# Mutating a minibinder against an HTH MerR-type domain

The target was an HTH MerR-type domain-containing protein from Actinomycetes.

Target sequence: MRTEAAKALTALTMSQVTSRAGVRPDTVRYYERIGLLPAPARTTGAHRRYDEDVIDRLRFIRGTQRLGLTLTEIGDLLSVRDTGVCPCEPAETMLERHLAEIEAEMARLGELRAELTSLLSGMSGDECADPLPGAWCPPECGPEGGGG

Starting minibinder: GGDDDEEKEEFMRLFLRVFFELMDALRRRLRRAESEEERERIRRIMKFGFELLFEILESFFNQ

Predicted starting complex, target first:
Amino acid sequence: MRTEAAKALTALTMSQVTSRAGVRPDTVRYYERIGLLPAPARTTGAHRRYDEDVIDRLRFIRGTQRLGLTLTEIGDLLSVRDTGVCPCEPAETMLERHLAEIEAEMARLGELRAELTSLLSGMSGDECADPLPGAWCPPECGPEGGGG
Amino acid sequence: GGDDDEEKEEFMRLFLRVFFELMDALRRRLRRAESEEERERIRRIMKFGFELLFEILESFFNQ
Repeated sequence: MRTEAAKALTALTMSQVTSRAGVRPDTVRYYERIGLLPAPARTTGAHRRYDEDVIDRLRFIRGTQRLGLTLTEIGDLLSVRDTGVCPCEPAETMLERHLAEIEAEMARLGELRAELTSLLSGMSGDECADPLPGAWCPPECGPEGGGG
Repeated sequence: GGDDDEEKEEFMRLFLRVFFELMDALRRRLRRAESEEERERIRRIMKFGFELLFEILESFFNQ
């Protein structure tokens, strides 16, 4: 069975996607930006990696465009397939819901960042004197910079 | 033959135009609906329509 790293290496690169689907990289990036393609996975080096399903999705987008559908109409069609959400509501209502979800995620990430920052400040003890009893930062690493 | 394929494509173009005009009409009716029951019925009709269209298009492309 392949490891997670081996799975990442067998996922498609942008070059493989463009070659097999017959599209340009700019087209793929554009579809990602407007939401017709899901955001791709990223490697540790921030390189894009794509699922095999993206090839068929790109062909579907191109085929429906050739039949005269606008990108908005194609997006409506794909939205129902992908999420089961009807594109029935006014766009602003849908955007408000998504914005609220984004705000909640940002708040969660902000809390995590604060926790990690606090933990990291406390862990700089390898370069500071041993912590005093009571689990607060050493005076040199405390909020006041050691004065007290 | 090839003529059949071209006729199918032209029929599909007409069908898609009519389909999306119908969806736009349903959206306008959804905005005018005065009860949540009516709105939900319209949403179900639209969702079913999009699901059916997707299957039709997949069949069309995969002949």

All structures and outcomes described here were predicted by computation, and none was measured.

1. The first round combined L52G, S59A and F61L, and was flagged for a possible gain in predicted affinity. Binder positions 52 and 59 made no lasting target contact. F61 had lain against target F60, G63, T64 and L67; the smaller leucine kept only F60 and G63, while binder L57 picked up T64. Leucine may have let the helix settle more comfortably, although no mutation was tested alone. All three were carried forward.

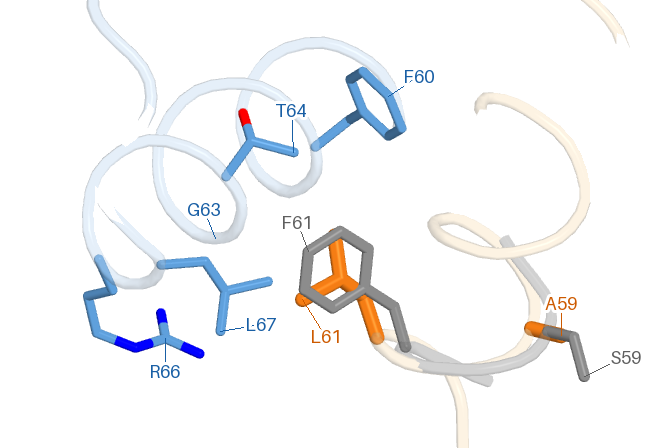
F61L and S59A near target F60, G63, T64, R66 and L67, with old side chains gray, new ones orange and target residues blue. These views use one predicted model apiece and draw its polar contacts as dashes; the text follows the consensus of the predictions, so the two can differ.

2. Following M46F, L57F and L61M, predicted binding was far weaker than for the best design so far, and no reliable complex emerged. M46 had rested on target C86 and C88, L57 on F60 and T64, and L61 on F60 and G63. The replacements were all hydrophobic, so shape was a likelier problem than polarity.

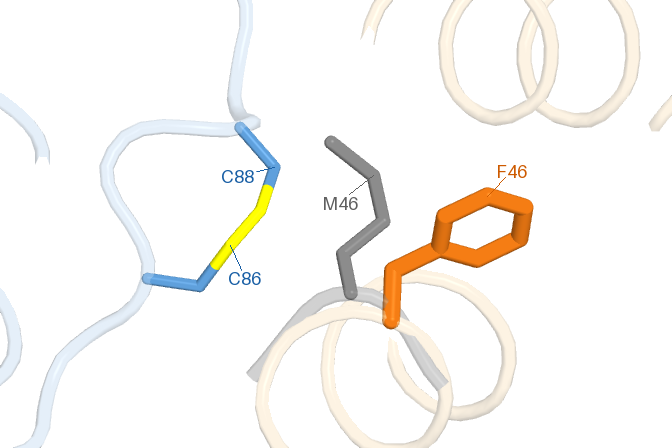
M46F beside target C86 and C88, with the variant superimposed on the earlier pose.

3. The F54Y variant was expected to bind more tightly than the best design so far. Either ring, on the binder's second helix, lay against target F60 and R81. The contacts did not explain the gain: binder R17 lost a salt bridge to target E73, and binder R43 approached the like-charged target R97. The hydroxyl may have suited the polar surroundings of R81. Y54 was kept.

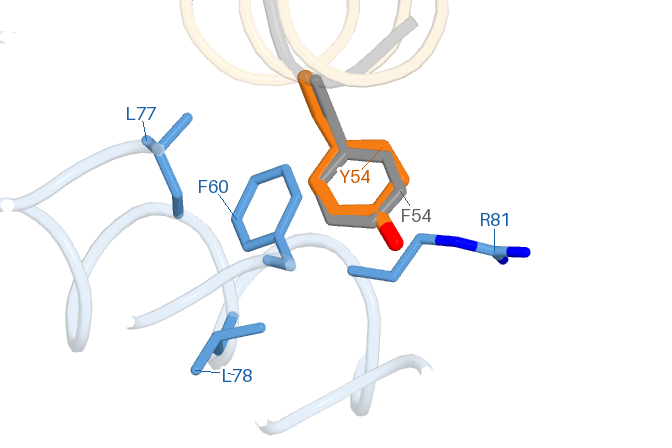
F54Y among target F60, L77, L78 and R81.

4. Together, G52Q, Y54F, F60Y and L61F greatly weakened predicted binding. Q52 made no steady contact, F54 kept the same partners, and binder Y60 still met target L67. F61 regained target T64 and L67, while binder E51 lost target V80. Two mutations undid earlier changes and another put a hydroxyl near a hydrophobic residue, but their effects could not be separated.

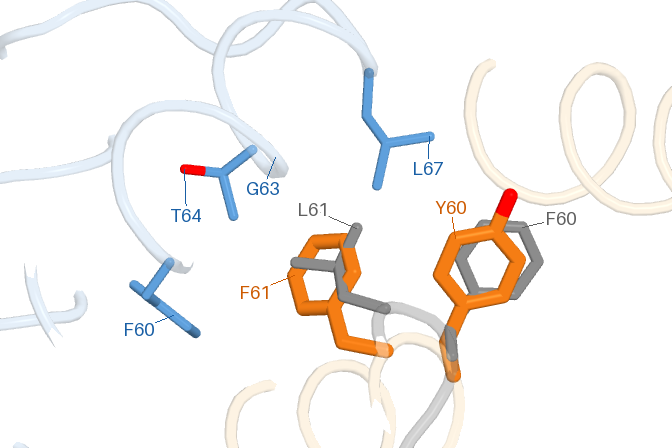
L61F and F60Y near target F60, G63, T64 and L67.

5. R39Y, L57E and E58L were flagged for a large loss of predicted affinity, with no dependable binding arrangement. R39 had lain against target R97, and E58 had only grazed target F60. L57E was the likeliest cause, since it placed a charge where leucine had covered target F60 and T64, and burying an unpaired carboxylate is costly.

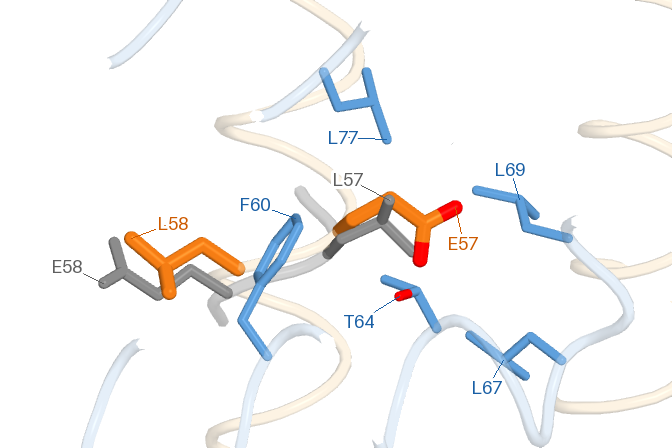
L57E and E58L near target F60, T64, L67, L69 and L77.

6. With R43W, the target was predicted to be bound far less well than by the best design so far. Arginine had touched target C88 and formed a salt bridge with E89; tryptophan met only T93. Removing the like charge near target R97 apparently did not compensate, suggesting that this loop preferred a flexible, positive partner.

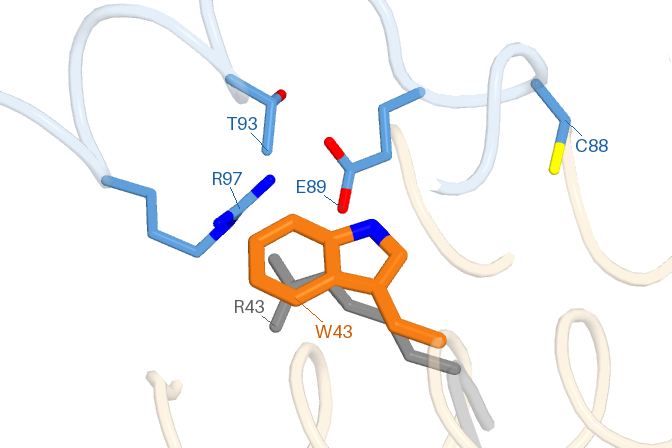
R43W near target C88, E89, T93 and R97.

7. The variant carrying R13D, L57A, E58Q and L61I was expected to bind much more weakly, and could not be placed with confidence. R13, on the first helix, had leaned on target L67, which a short aspartate would cover poorly. Alanine removed most of the side chain facing target F60 and T64, and isoleucine changed the branching beside G63. Any of these might have contributed, whereas position 58 had had little contact to lose.

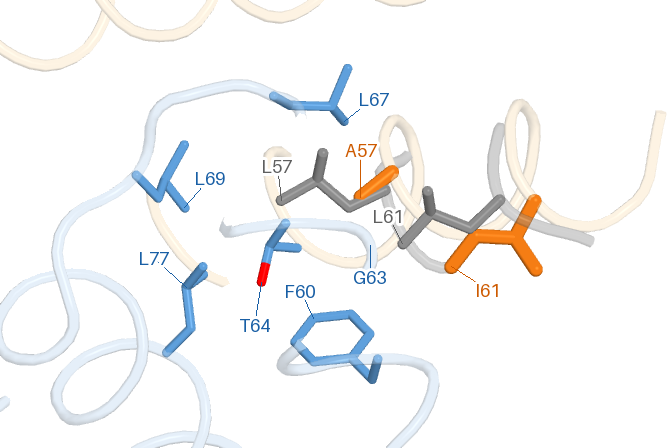
L61I and L57A, overlaid on the earlier pose, near target F60, G63, T64, L67, L69 and L77.

8. L61Y alone sharply weakened predicted binding and left the complex uncertain. Leucine had fitted against target F60 and G63. Because the starting design had accommodated phenylalanine here, a ring was not excluded in itself; the extra length and polarity of the hydroxyl may have been the obstacle.

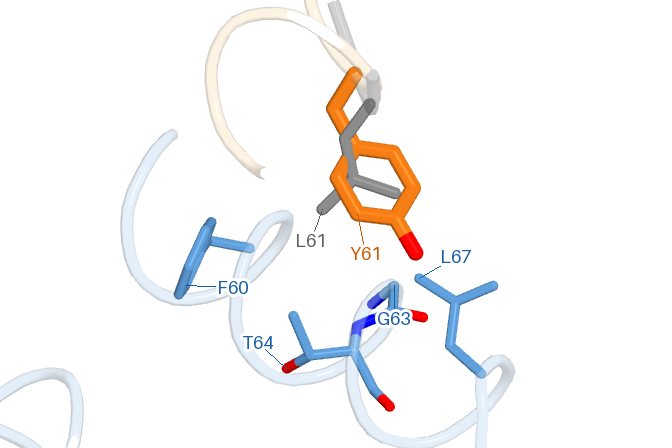
L61Y near target F60, G63, T64 and L67.

9. F11E, V18A, E55H and E58K were flagged as leaving predicted affinity about the same. Binder positions 11, 18 and 55 had no regular target partners. K58 formed a salt bridge with target D56 and lay against F60, and binder K47 gained a hydrogen bond to the backbone of target G84. These additions brought no evident net benefit, and the set was not kept.

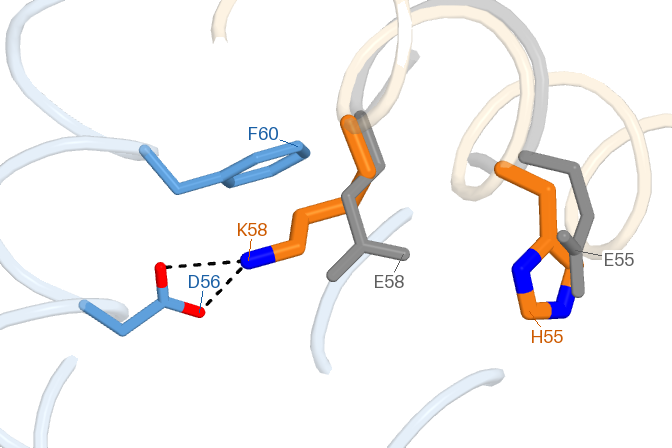
E58K and E55H with target D56 and F60.

10. After F48D, the target was predicted to be bound about as well as by the best design so far. Neither side chain made sustained contact with the target, which probably explained why so drastic a change was tolerated. F48 was retained.

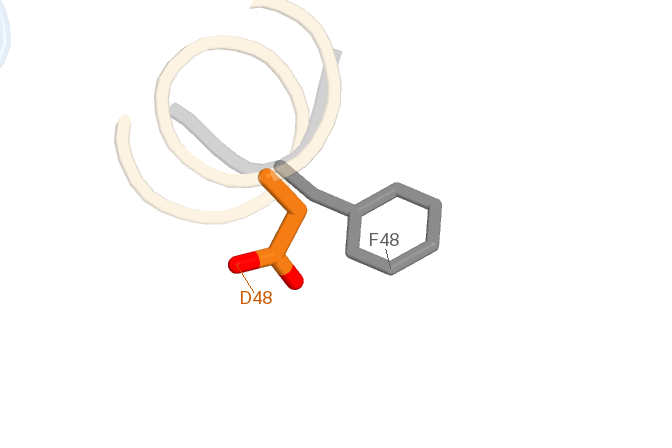
F48D, with no target residue near enough to be drawn.

11. The R13F, F20K, L57A and L61A variant was expected to bind far more weakly, and no convincing complex was found. F20 had covered target L69, E73 and L77, and R13 had touched L67. Lysine might have paired with E73 but would have replaced a ring between two leucines, while the alanines withdrew packing from target F60, G63 and T64. Lost hydrophobic coverage was a plausible cause.

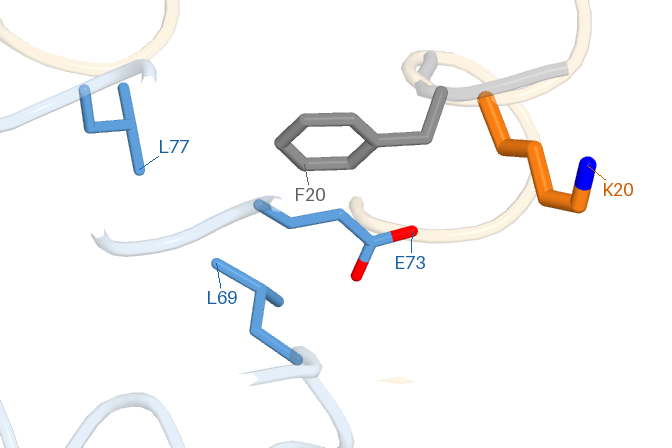
F20K beside target L69, E73 and L77, with the variant placed on the earlier pose.

12. L16T, A33S, Y54D and E58K together strengthened predicted binding. T16 kept target L69 but gave up L67, and loop position 33 stayed clear of the target. D54 exchanged ring packing on target F60 and R81 for a salt bridge with R81. K58 lay against target F60, though near R81's like charge. The salt bridge was an attractive explanation, consistent with the earlier benefit of a more polar residue at 54, but it was not isolated. All four were carried forward.

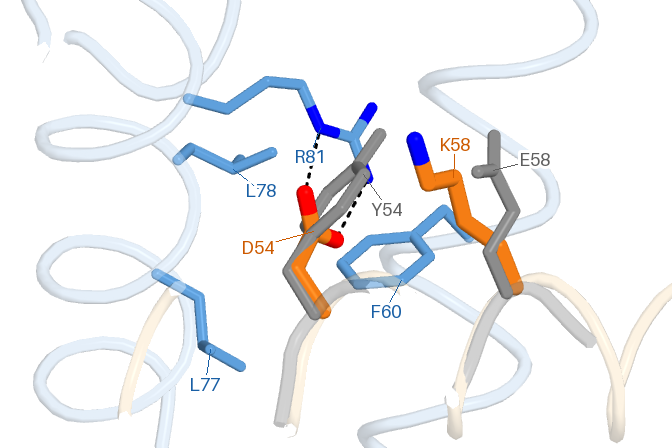
Y54D and E58K near target F60, L77, L78 and R81.

13. R43K was flagged as making little difference to predicted affinity. Lysine preserved both the contact with target C88 and the salt bridge to E89. Set beside the tryptophan result, this suggested that a long, positive side chain mattered more than arginine specifically. R43 stayed.

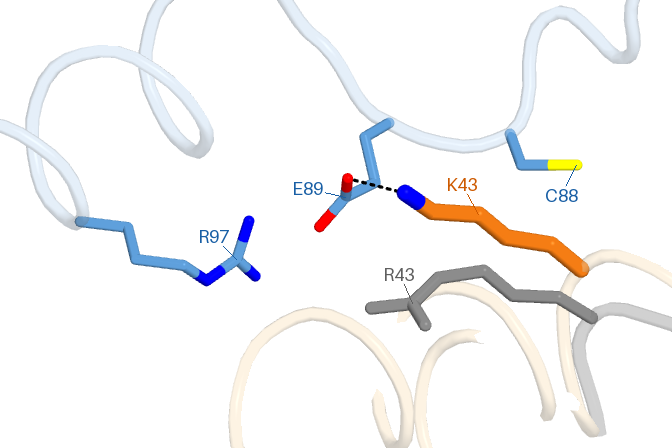
R43K near target C88, E89 and R97.

14. Following F60D in the binder, predicted binding fell far below that of the best design so far, with no trustworthy placement on the target. The phenylalanine had rested against target L67. A short, charged aspartate presumably could not replace that hydrophobic contact.

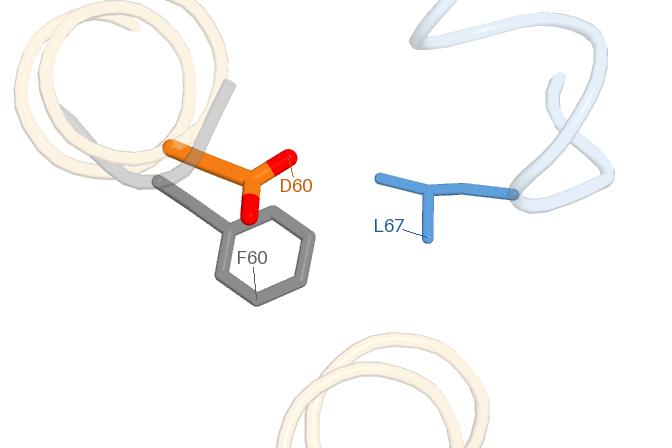
Binder F60D beside target L67, with the variant overlaid on the earlier pose.

15. The L61Y variant, now made in the newer background, was again expected to bind much more weakly. This time a complex was modelled. Tyrosine hydrogen-bonded to the backbone of target G63 and touched G63 and L67, but lost leucine's contact with target F60. Binder F60 also lost target L67. The new bond apparently did not repay the disturbed packing.

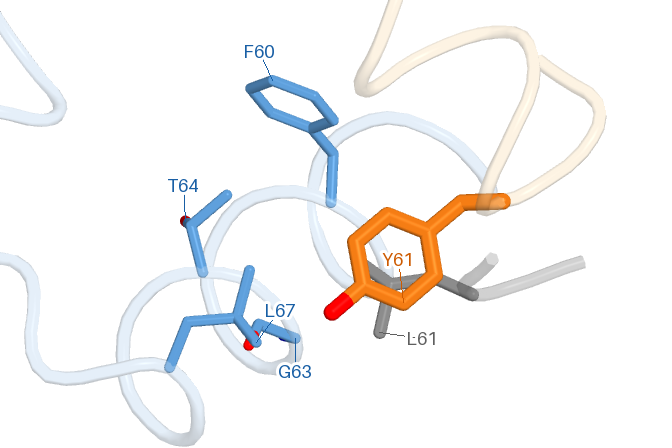
L61Y among target F60, G63, T64 and L67.

16. M46F, A59E and L61M weakened predicted binding. F46 added target P87 to C86 and C88, M61 added target T64 to F60 and G63, and E59 found no steady partner. The contacts did not account for the loss, and the mutations were discarded.

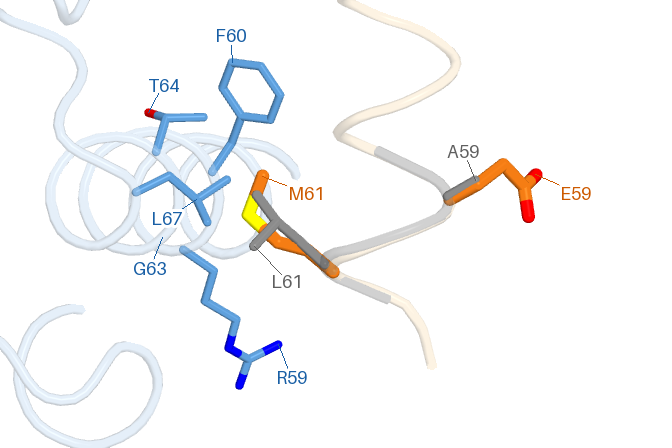
L61M and A59E near target R59, F60, G63, T64 and L67.

The best design overall came from round 12 and carried L16T, A33S, L52G, F54D, E58K, S59A and F61L. It was predicted to bind far better than the starting design, with a confidently modelled interface.

Final minibinder: GGDDDEEKEEFMRLFTRVFFELMDALRRRLRRSESEEERERIRRIMKFGFEGLDEILKAFLNQ

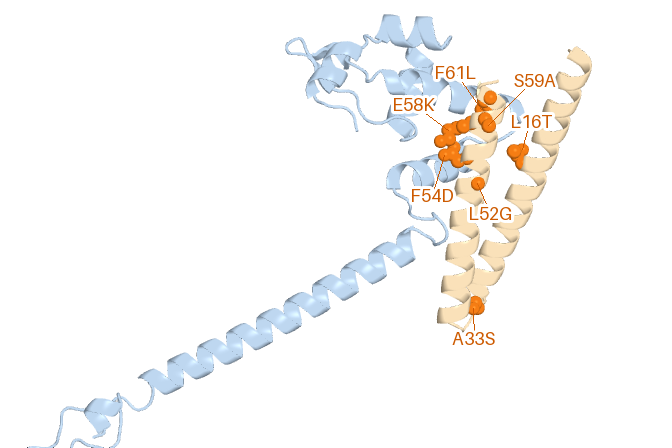
The final complex, with the target pale blue, the binder pale orange and side chains differing from the start as orange spheres.

For this target, the predictions favored a hydrophobic center with charged partners around it. Binder L57 and L61 covered the helix bearing target F60, G63 and T64, and binder M12, R13 and F60 met target L67. Binder F20, F50 and L53 gathered around target L77, although the last two were never varied. Salt bridges joined binder D54 to target R81, binder R43 to target E89, and the unvaried binder R27 to target D76.

The favored choices were leucine at binder positions 57 and 61, phenylalanine at 60, arginine or lysine at 43, and a polar or acidic side chain at 54. Tryptophan at 43, aspartate at 60 and tyrosine at 61 were each strongly disfavored alone. Every variant that replaced L57 also fared badly, though always alongside other mutations. Positions away from the target, such as 48, appeared tolerant, and extra contacts did not in themselves improve predicted binding.